Designing a minibinder against 4-hydroxy-4-methyl-2-oxoglutarate aldolase

The chemical problem at this site was one of mixed character: nonpolar side chains lay close to lysines and other polar groups, on a surface built largely of helices and loops. The target was a bacterial 4-hydroxy-4-methyl-2-oxoglutarate aldolase, and the binder had 65 residues. All structures were computed, and every verdict on binding came from a predicted score for the interface rather than from an experiment.

Target sequence: MTADFATADLIDLAPDTPSCETDFKSYGRRRRFCGRIRTIRCHQDNGLIKALMNTPGNGQVLVVDGGGSRYSALMGDMIADAARQNGWAGAVIFGVIRDSVAIDQMDFGIKALGTNPKKSGKSGVGESDVSVSFGNLTFTPGHYLYSDEDGILVSPEPIEAA

Starting binder: GSFSSLSKGVFSAEQLADLIKKNEKRLKERKEALKAAGGKDKRLYDMIEESEDLIAIYKAFAAAQ

Predicted complex (target, then binder):
Amino acid sequence: MTADFATADLIDLAPDTPSCETDFKSYGRRRRFCGRIRTIRCHQDNGLIKALMNTPGNGQVLVVDGGGSRYSALMGDMIADAARQNGWAGAVIFGVIRDSVAIDQMDFGIKALGTNPKKSGKSGVGESDVSVSFGNLTFTPGHYLYSDEDGILVSPEPIEAA
Amino acid sequence: GSFSSLSKGVFSAEQLADLIKKNEKRLKERKEALKAAGGKDKRLYDMIEESEDLIAIYKAFAAAQ
């Protein structure tokens, strides 16, 4: 399902809306997605991501603060497909992914810094549903995220298009 | 605590029991499919590993309750 918004239009309506300054790459067929924010903070370990995205997403967006590490991938095609099947709207990953060709065939959206074929650990170390910050922006669980080709906006309340 | 943070905010003991049961059933199905494929299917092998990972993670969360 394609989201019905443009971030440029939304910020014109609400000019003080915080905008992420990280220059992410887009993966997955879904280039535009929005939803309520869930968060994970982790370091080169995707156990929490795997555990959470294999449960119902309810249209939410997962924001992962991987510390910007490019050493090993936090998500591959199996987690992305589980997230798609479980109704997650998308993911924003301050880190890298793998299996990008397979992921690009899925109706799911990912913003990430790039790719690395190395797997991360899977012990489940990290924190969930804490506020995370990157790109001169704080992502707060329960707030709203809007992502499209032009960027990422966050808001404590839904941004209503006129 | 990573395990206690996730289990505190996300999963009840009942939810973890259900997730473990669901993934154990899925693991069994995937192992039978691999056997039927003659043990030579990389995708099925990867899917089995994924199920094993999930079971281990959810059991660790349950034990931390």

In the starting model, the binder's second helix met the target's helical residues from Gly47 to Asn54, along with Met78, and formed salt bridges to target Lys50, Lys119 and Lys122. The binder's opening loop and first helix reached target Leu48 and Thr55. Each round made one replacement in the working design, the best binder up to that point.

The first replacement was L54Y, in the second helix, where the leucine packed against target Lys50 and Asn54. Predicted affinity decreased. Tyrosine kept both contacts, but binder Glu50 lost its salt bridge and packing with target Lys50, and binder Ile57 left target Gly47. Despite a new hydrogen bond from binder Tyr58 to target Asn54, the larger ring seemed to have unsettled its neighbors.

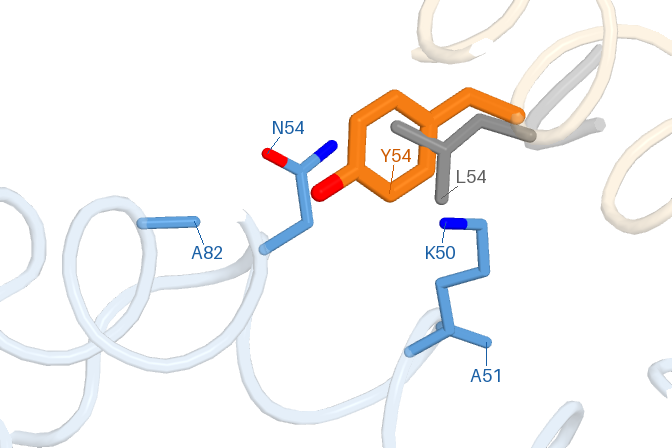
L54Y, with the old side chain in gray, the new one in orange, and target Lys50, Ala51, Asn54 and Ala82 in blue. Dashes in these pictures mark polar contacts in a single prediction; the discussion ignores those that don't recur across predictions.

Next came V10L, in the opening loop, where valine only grazed target Arg38, Leu52, Ser128 and Asp129. This was predicted to improve binding, and it entered the working design. Leucine settled against target Ser128, probably because its extra length closed a gap. The gain came even though binder Leu6 let go of target Leu48, and binder Phe61 of target Ala51.

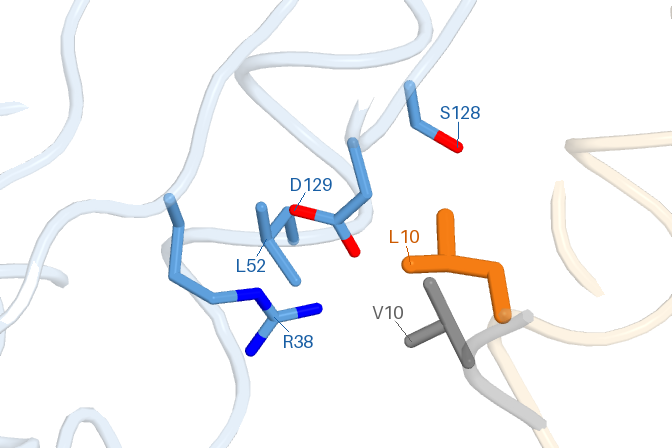
V10L beside target Arg38, Leu52, Ser128 and Asp129.

Y58F removed the hydroxyl from a second-helix tyrosine that rested on target Ala51 and hydrogen-bonded to its backbone. The variant was inferior by the score. Phenylalanine still lay on the alanine but could not make the hydrogen bond, which suggested that the hydroxyl contributed something beyond the packing of the ring.

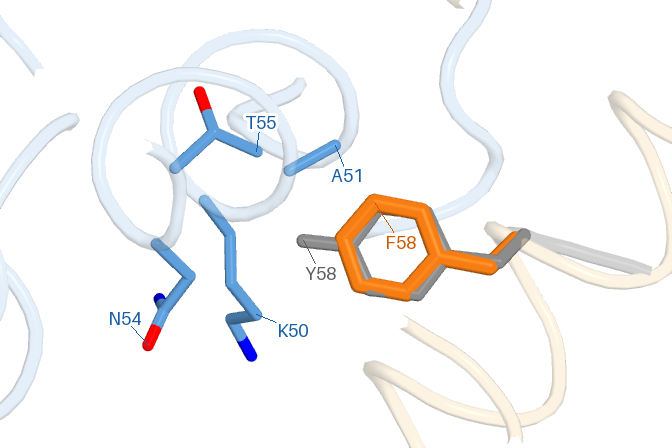
Y58F with target Lys50, Ala51, Asn54 and Thr55.

In the same helix, D53L replaced an aspartate that formed salt bridges with target Lys50 and Lys122 and also packed on the latter. Predicted affinity fell sharply. Leucine found no lasting contact, binder Glu49 lost its bridges to target Lys119 and Lys122, and binder Leu10 came off target Ser128. A spot flanked by two positive charges apparently called for a negative one.

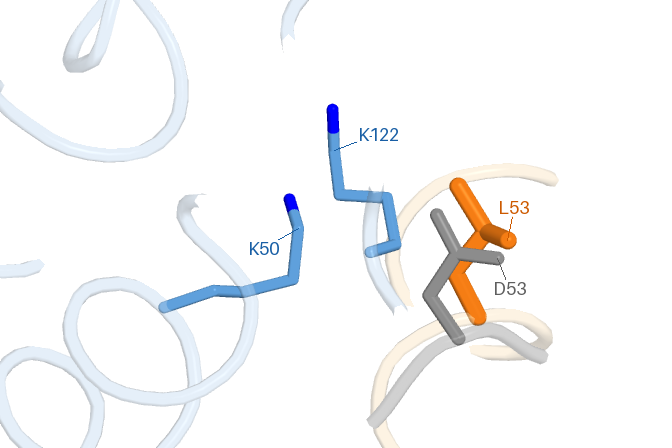
D53L with target Lys50 and Lys122.

The following round tested E50M. This second-helix glutamate paired with the charge of target Lys50 and packed against both that lysine and target Met78. The score was essentially unchanged, and the working design kept glutamate. Methionine gave up the salt bridge but preserved the packing and extended it to target Ile79, while binder Arg43 gained a bridge to target Asp81. Those additions may have offset the lost ion pair.

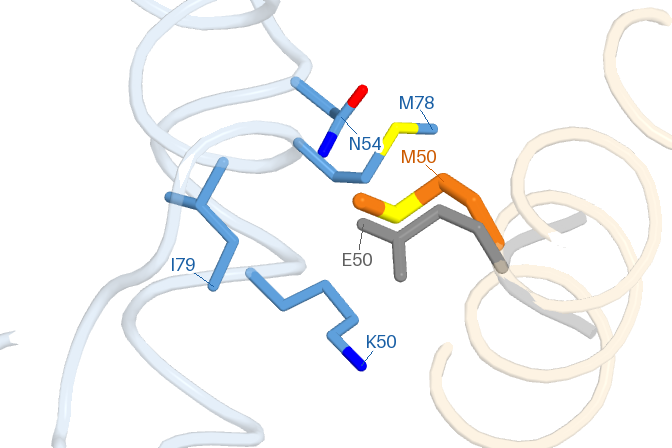
E50M among target Lys50, Asn54, Met78 and Ile79.

In the first helix, L19I exchanged a leucine that packed on target Thr55 for its isomer. The exchange was predicted to impair binding severely. Isoleucine hardly reached the threonine. It branches closer to the backbone than leucine does, so the same atoms probably filled the wrong space, although one weakened contact explained so large a drop only in part.

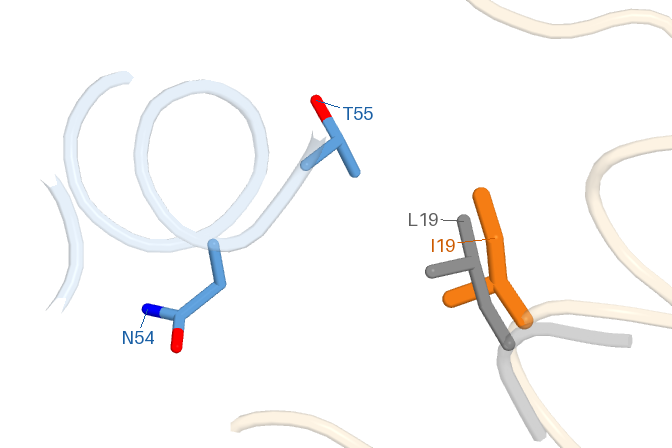
L19I near target Asn54 and Thr55.

Y58V returned to the tyrosine that packed and hydrogen-bonded at target Ala51. By the score, this variant was far inferior. Valine made no stable contact with the target, and binder Glu49 lost its bridge to target Lys122. Phenylalanine had forfeited only the hydrogen bond, whereas valine forfeited the packing too, a plausible reason for the heavier penalty.

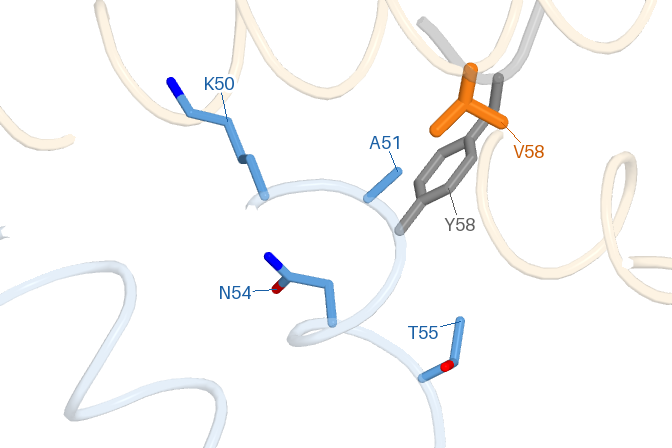
Y58V with target Lys50, Ala51, Asn54 and Thr55.

Farther along the second helix, F61E replaced a phenylalanine lying against target Leu48. Predicted affinity went down. Glutamate held no persistent contact, and binder Phe3 slipped off target Gly124. A carboxylate has little to offer a leucine side chain, so the loss of nonpolar packing was the likely cause.

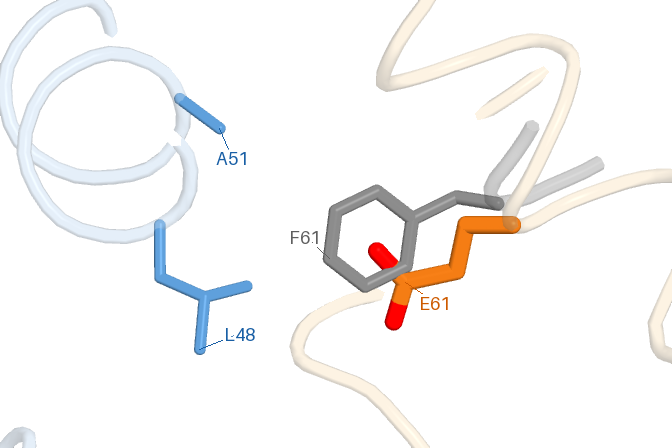
F61E beside target Leu48 and Ala51.

E50V revisited the glutamate that packed on target Lys50 and Met78 and formed a salt bridge with the lysine. This was predicted to impair binding. Valine touched only Met78. Since the uncharged methionine had been tolerated here, the more likely fault was that valine was too short to reach the lysine as well.

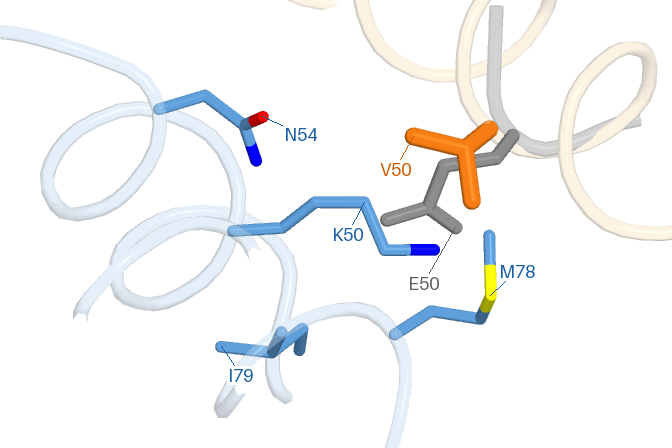
E50V among target Lys50, Asn54, Met78 and Ile79.

L54E put an acid in place of the leucine that packed on target Lys50 and Asn54. Predicted affinity decreased greatly. Glutamate merely brushed the asparagine and formed no salt bridge with the lysine, and the whole binder shifted. Its opening loop found new contacts, but binder Leu10, Phe11 and Leu19 left target Ser128, Ala51 and Thr55, respectively. The leucine's nonpolar packing had apparently helped hold the binder in position.

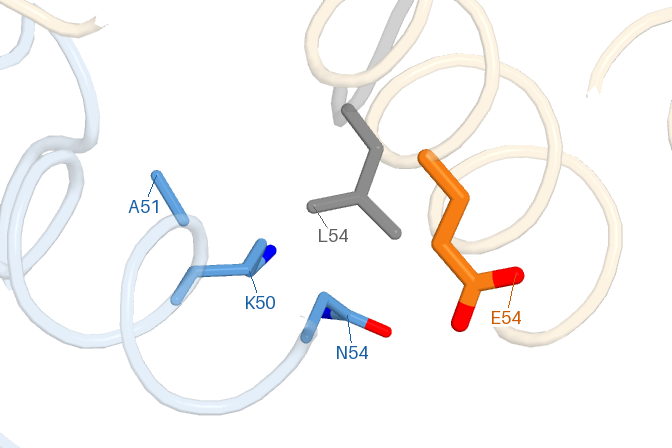
L54E with target Lys50, Ala51 and Asn54.

D53E added one methylene to the aspartate that bridged target Lys50 and Lys122. The variant was neither superior nor inferior by the score, so aspartate stayed. Glutamate kept only the bridge to Lys50, and binder Glu49 lost both of its bridges, but binder Glu50 and Ile57 made new contacts with target Lys50. Set beside the leucine result, this suggested that negative charge mattered more here than the exact pattern of pairing.

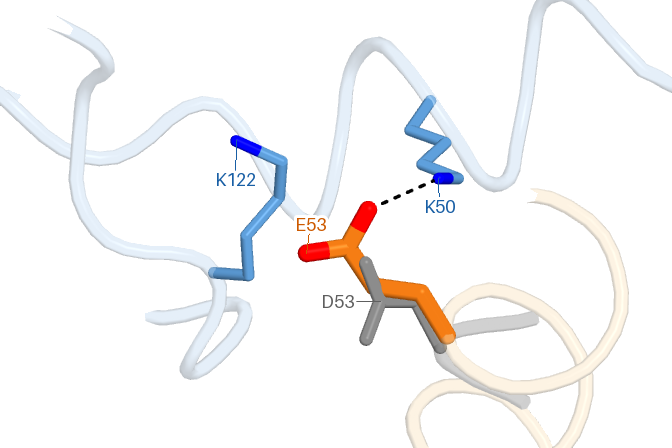
D53E with target Lys50 and Lys122.

With Y58W, an indole took the place of the phenol that sat on target Ala51 and bonded to its backbone. A large loss of affinity was predicted. Tryptophan packed on target Ala51 and Asn54 but made no backbone hydrogen bond. That absence alone did not explain why it fared worse than phenylalanine; the bulkier ring may also have fitted poorly.

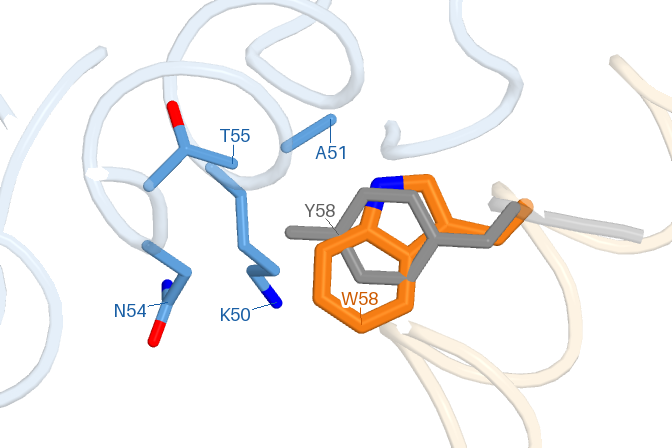
Y58W with target Lys50, Ala51, Asn54 and Thr55.

Back in the opening loop, L6A shortened a leucine that by then packed on target Val130. Predicted affinity held about steady, and the replacement was not adopted. Alanine lay against target Leu48 and Gly126, and a backbone hydrogen bond joined it to target Ser128. The loop seemed able to rearrange and make up for the smaller side chain.

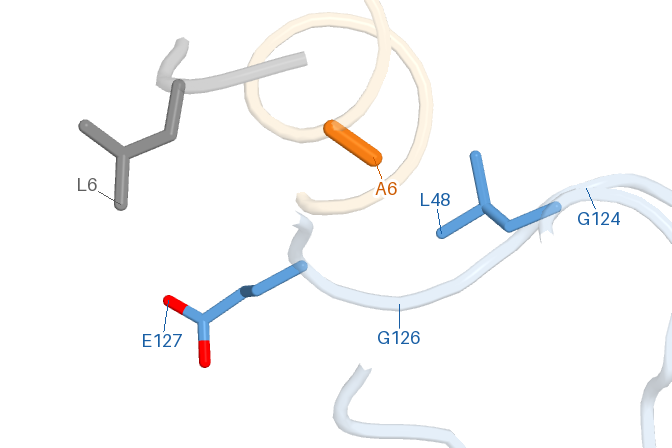
L6A, with the old binder laid onto the new pose, near target Leu48, Gly124, Gly126 and Glu127.

F3E, in the same loop, replaced a phenylalanine that packed against target Leu48 and Gly124. It had no appreciable effect on predicted binding, and phenylalanine remained. Glutamate made no steady contact, but binder Leu6 moved onto target Gly124. Either that compensated, or the ring had contributed little to begin with.

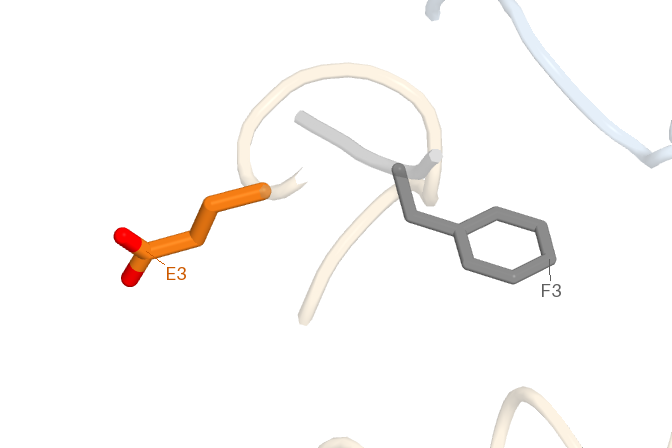
F3E, with the old binder laid onto the new pose and no target residue near enough to be drawn.

L54N offered an amide in place of the leucine resting on target Lys50 and Asn54. The result was much inferior by the score. The new asparagine did hydrogen-bond to target Asn54, but the binder shifted, and its Leu10, Phe11 and Leu19 lost the same contacts as with glutamate. A hydrogen bond seemed a poor trade for the packing. With tyrosine also penalized, the position appeared to favor both the size and the nonpolar character of leucine.

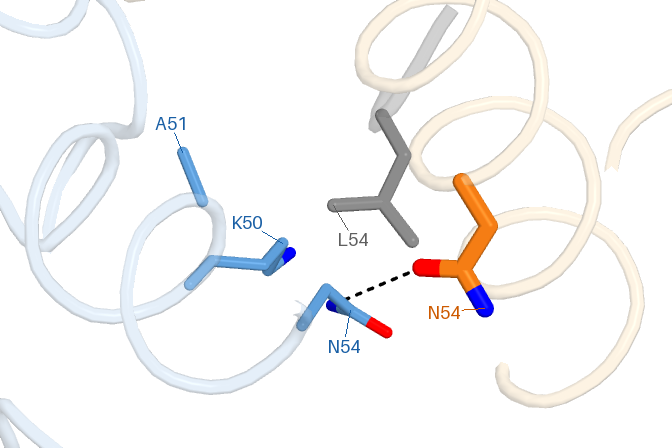
L54N with target Lys50, Ala51 and Asn54.

S7G removed the side chain of a loop serine that made only glancing contact with target Leu48, Gly126, Glu127 and Ser128. Predicted affinity increased, and glycine joined Leu10 in the working design. Glycine itself scarcely met target Leu48 and Gly124. However, binder Leu6 now packed on target Gly124 and Val125 as binder Phe3 left Gly124, and binder Phe61 regained target Ala51. Glycine allows backbone angles that other residues resist, and probably let the loop seat its neighbor better.

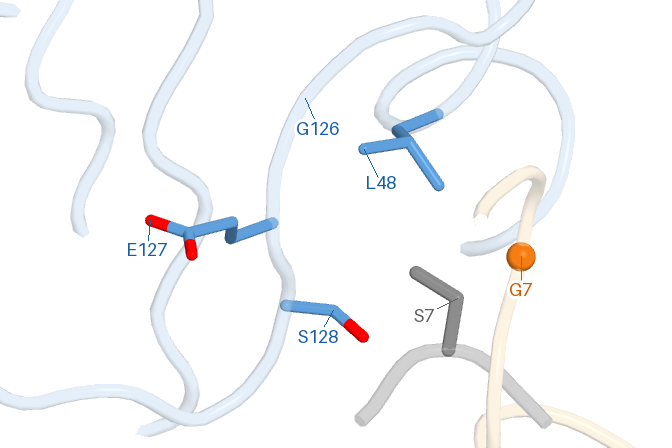
S7G near target Leu48, Gly126, Glu127 and Ser128.

M47L changed a second-helix methionine that packed on target Met78. The score barely moved, and the working design retained methionine. Leucine made the same contact, suggesting that either nonpolar side chain could serve.

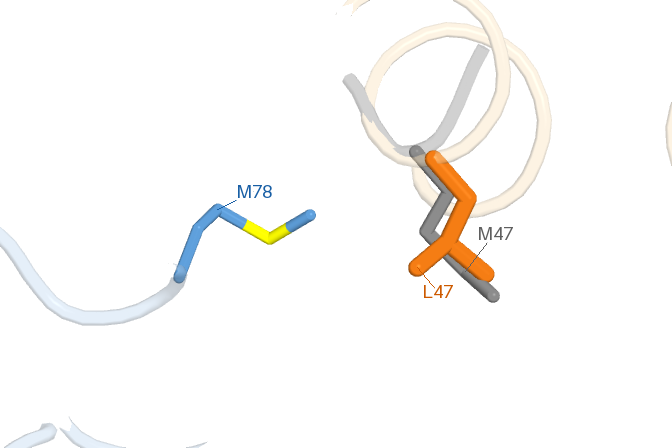
M47L beside target Met78.

S12T added a methyl group to a loop serine that had no regular contact with the target. Predicted binding stayed much the same, and serine was kept. Threonine did not engage the target either, so the interface presumably had little to gain or lose.

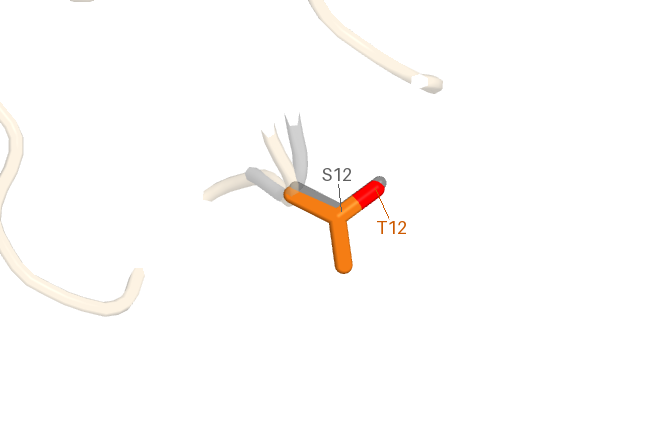
S12T, with no target residue near enough to be drawn.

The best design overall carried two replacements, V10L and S7G, both in the opening loop. It was far superior to the starting binder by the score, and its interface was predicted with confidence.

Final binder: GSFSSLGKGLFSAEQLADLIKKNEKRLKERKEALKAAGGKDKRLYDMIEESEDLIAIYKAFAAAQ

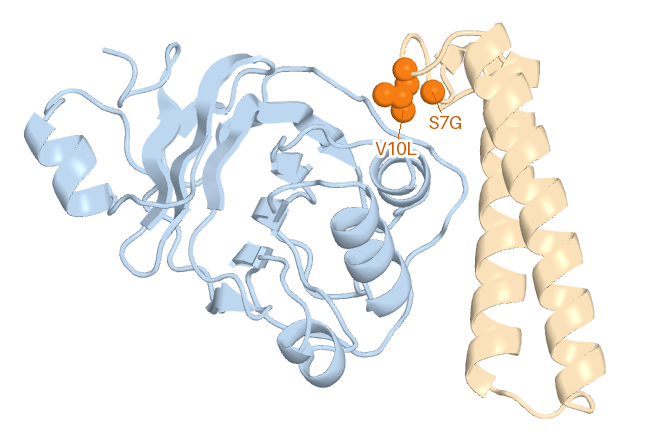
The final complex, with the target in pale blue, the binder in pale orange, and the side chains that differ from the start as orange spheres.

Taken together, the predictions favored a binder anchored by closely fitted helical side chains. Position 54 preferred leucine against target Lys50 and Asn54, and position 19 preferred leucine against target Thr55. Position 58 favored tyrosine, with its ring on target Ala51 and its hydrogen bond to that backbone. Position 53 needed an acid, aspartate or glutamate, near target Lys50 and Lys122. Position 50 suited a long side chain, charged or not, that reached both target Lys50 and Met78. Phenylalanine at 61 covered target Leu48, and either methionine or leucine at 47 served against target Met78. Binder Phe11, Glu49 and Ile57 also made contacts but were never varied.

The predictions argued against polar or bulky aromatic residues at 54, any of the tested substitutes for tyrosine at 58, leucine at 53, glutamate at 61, and the beta-branched isoleucine at 19 or valine at 50. The opening loop was more forgiving, tolerating the replacements at 3, 6 and 12. There the models favored leucine at 10 for reach and glycine at 7, probably for the freedom it gave the backbone.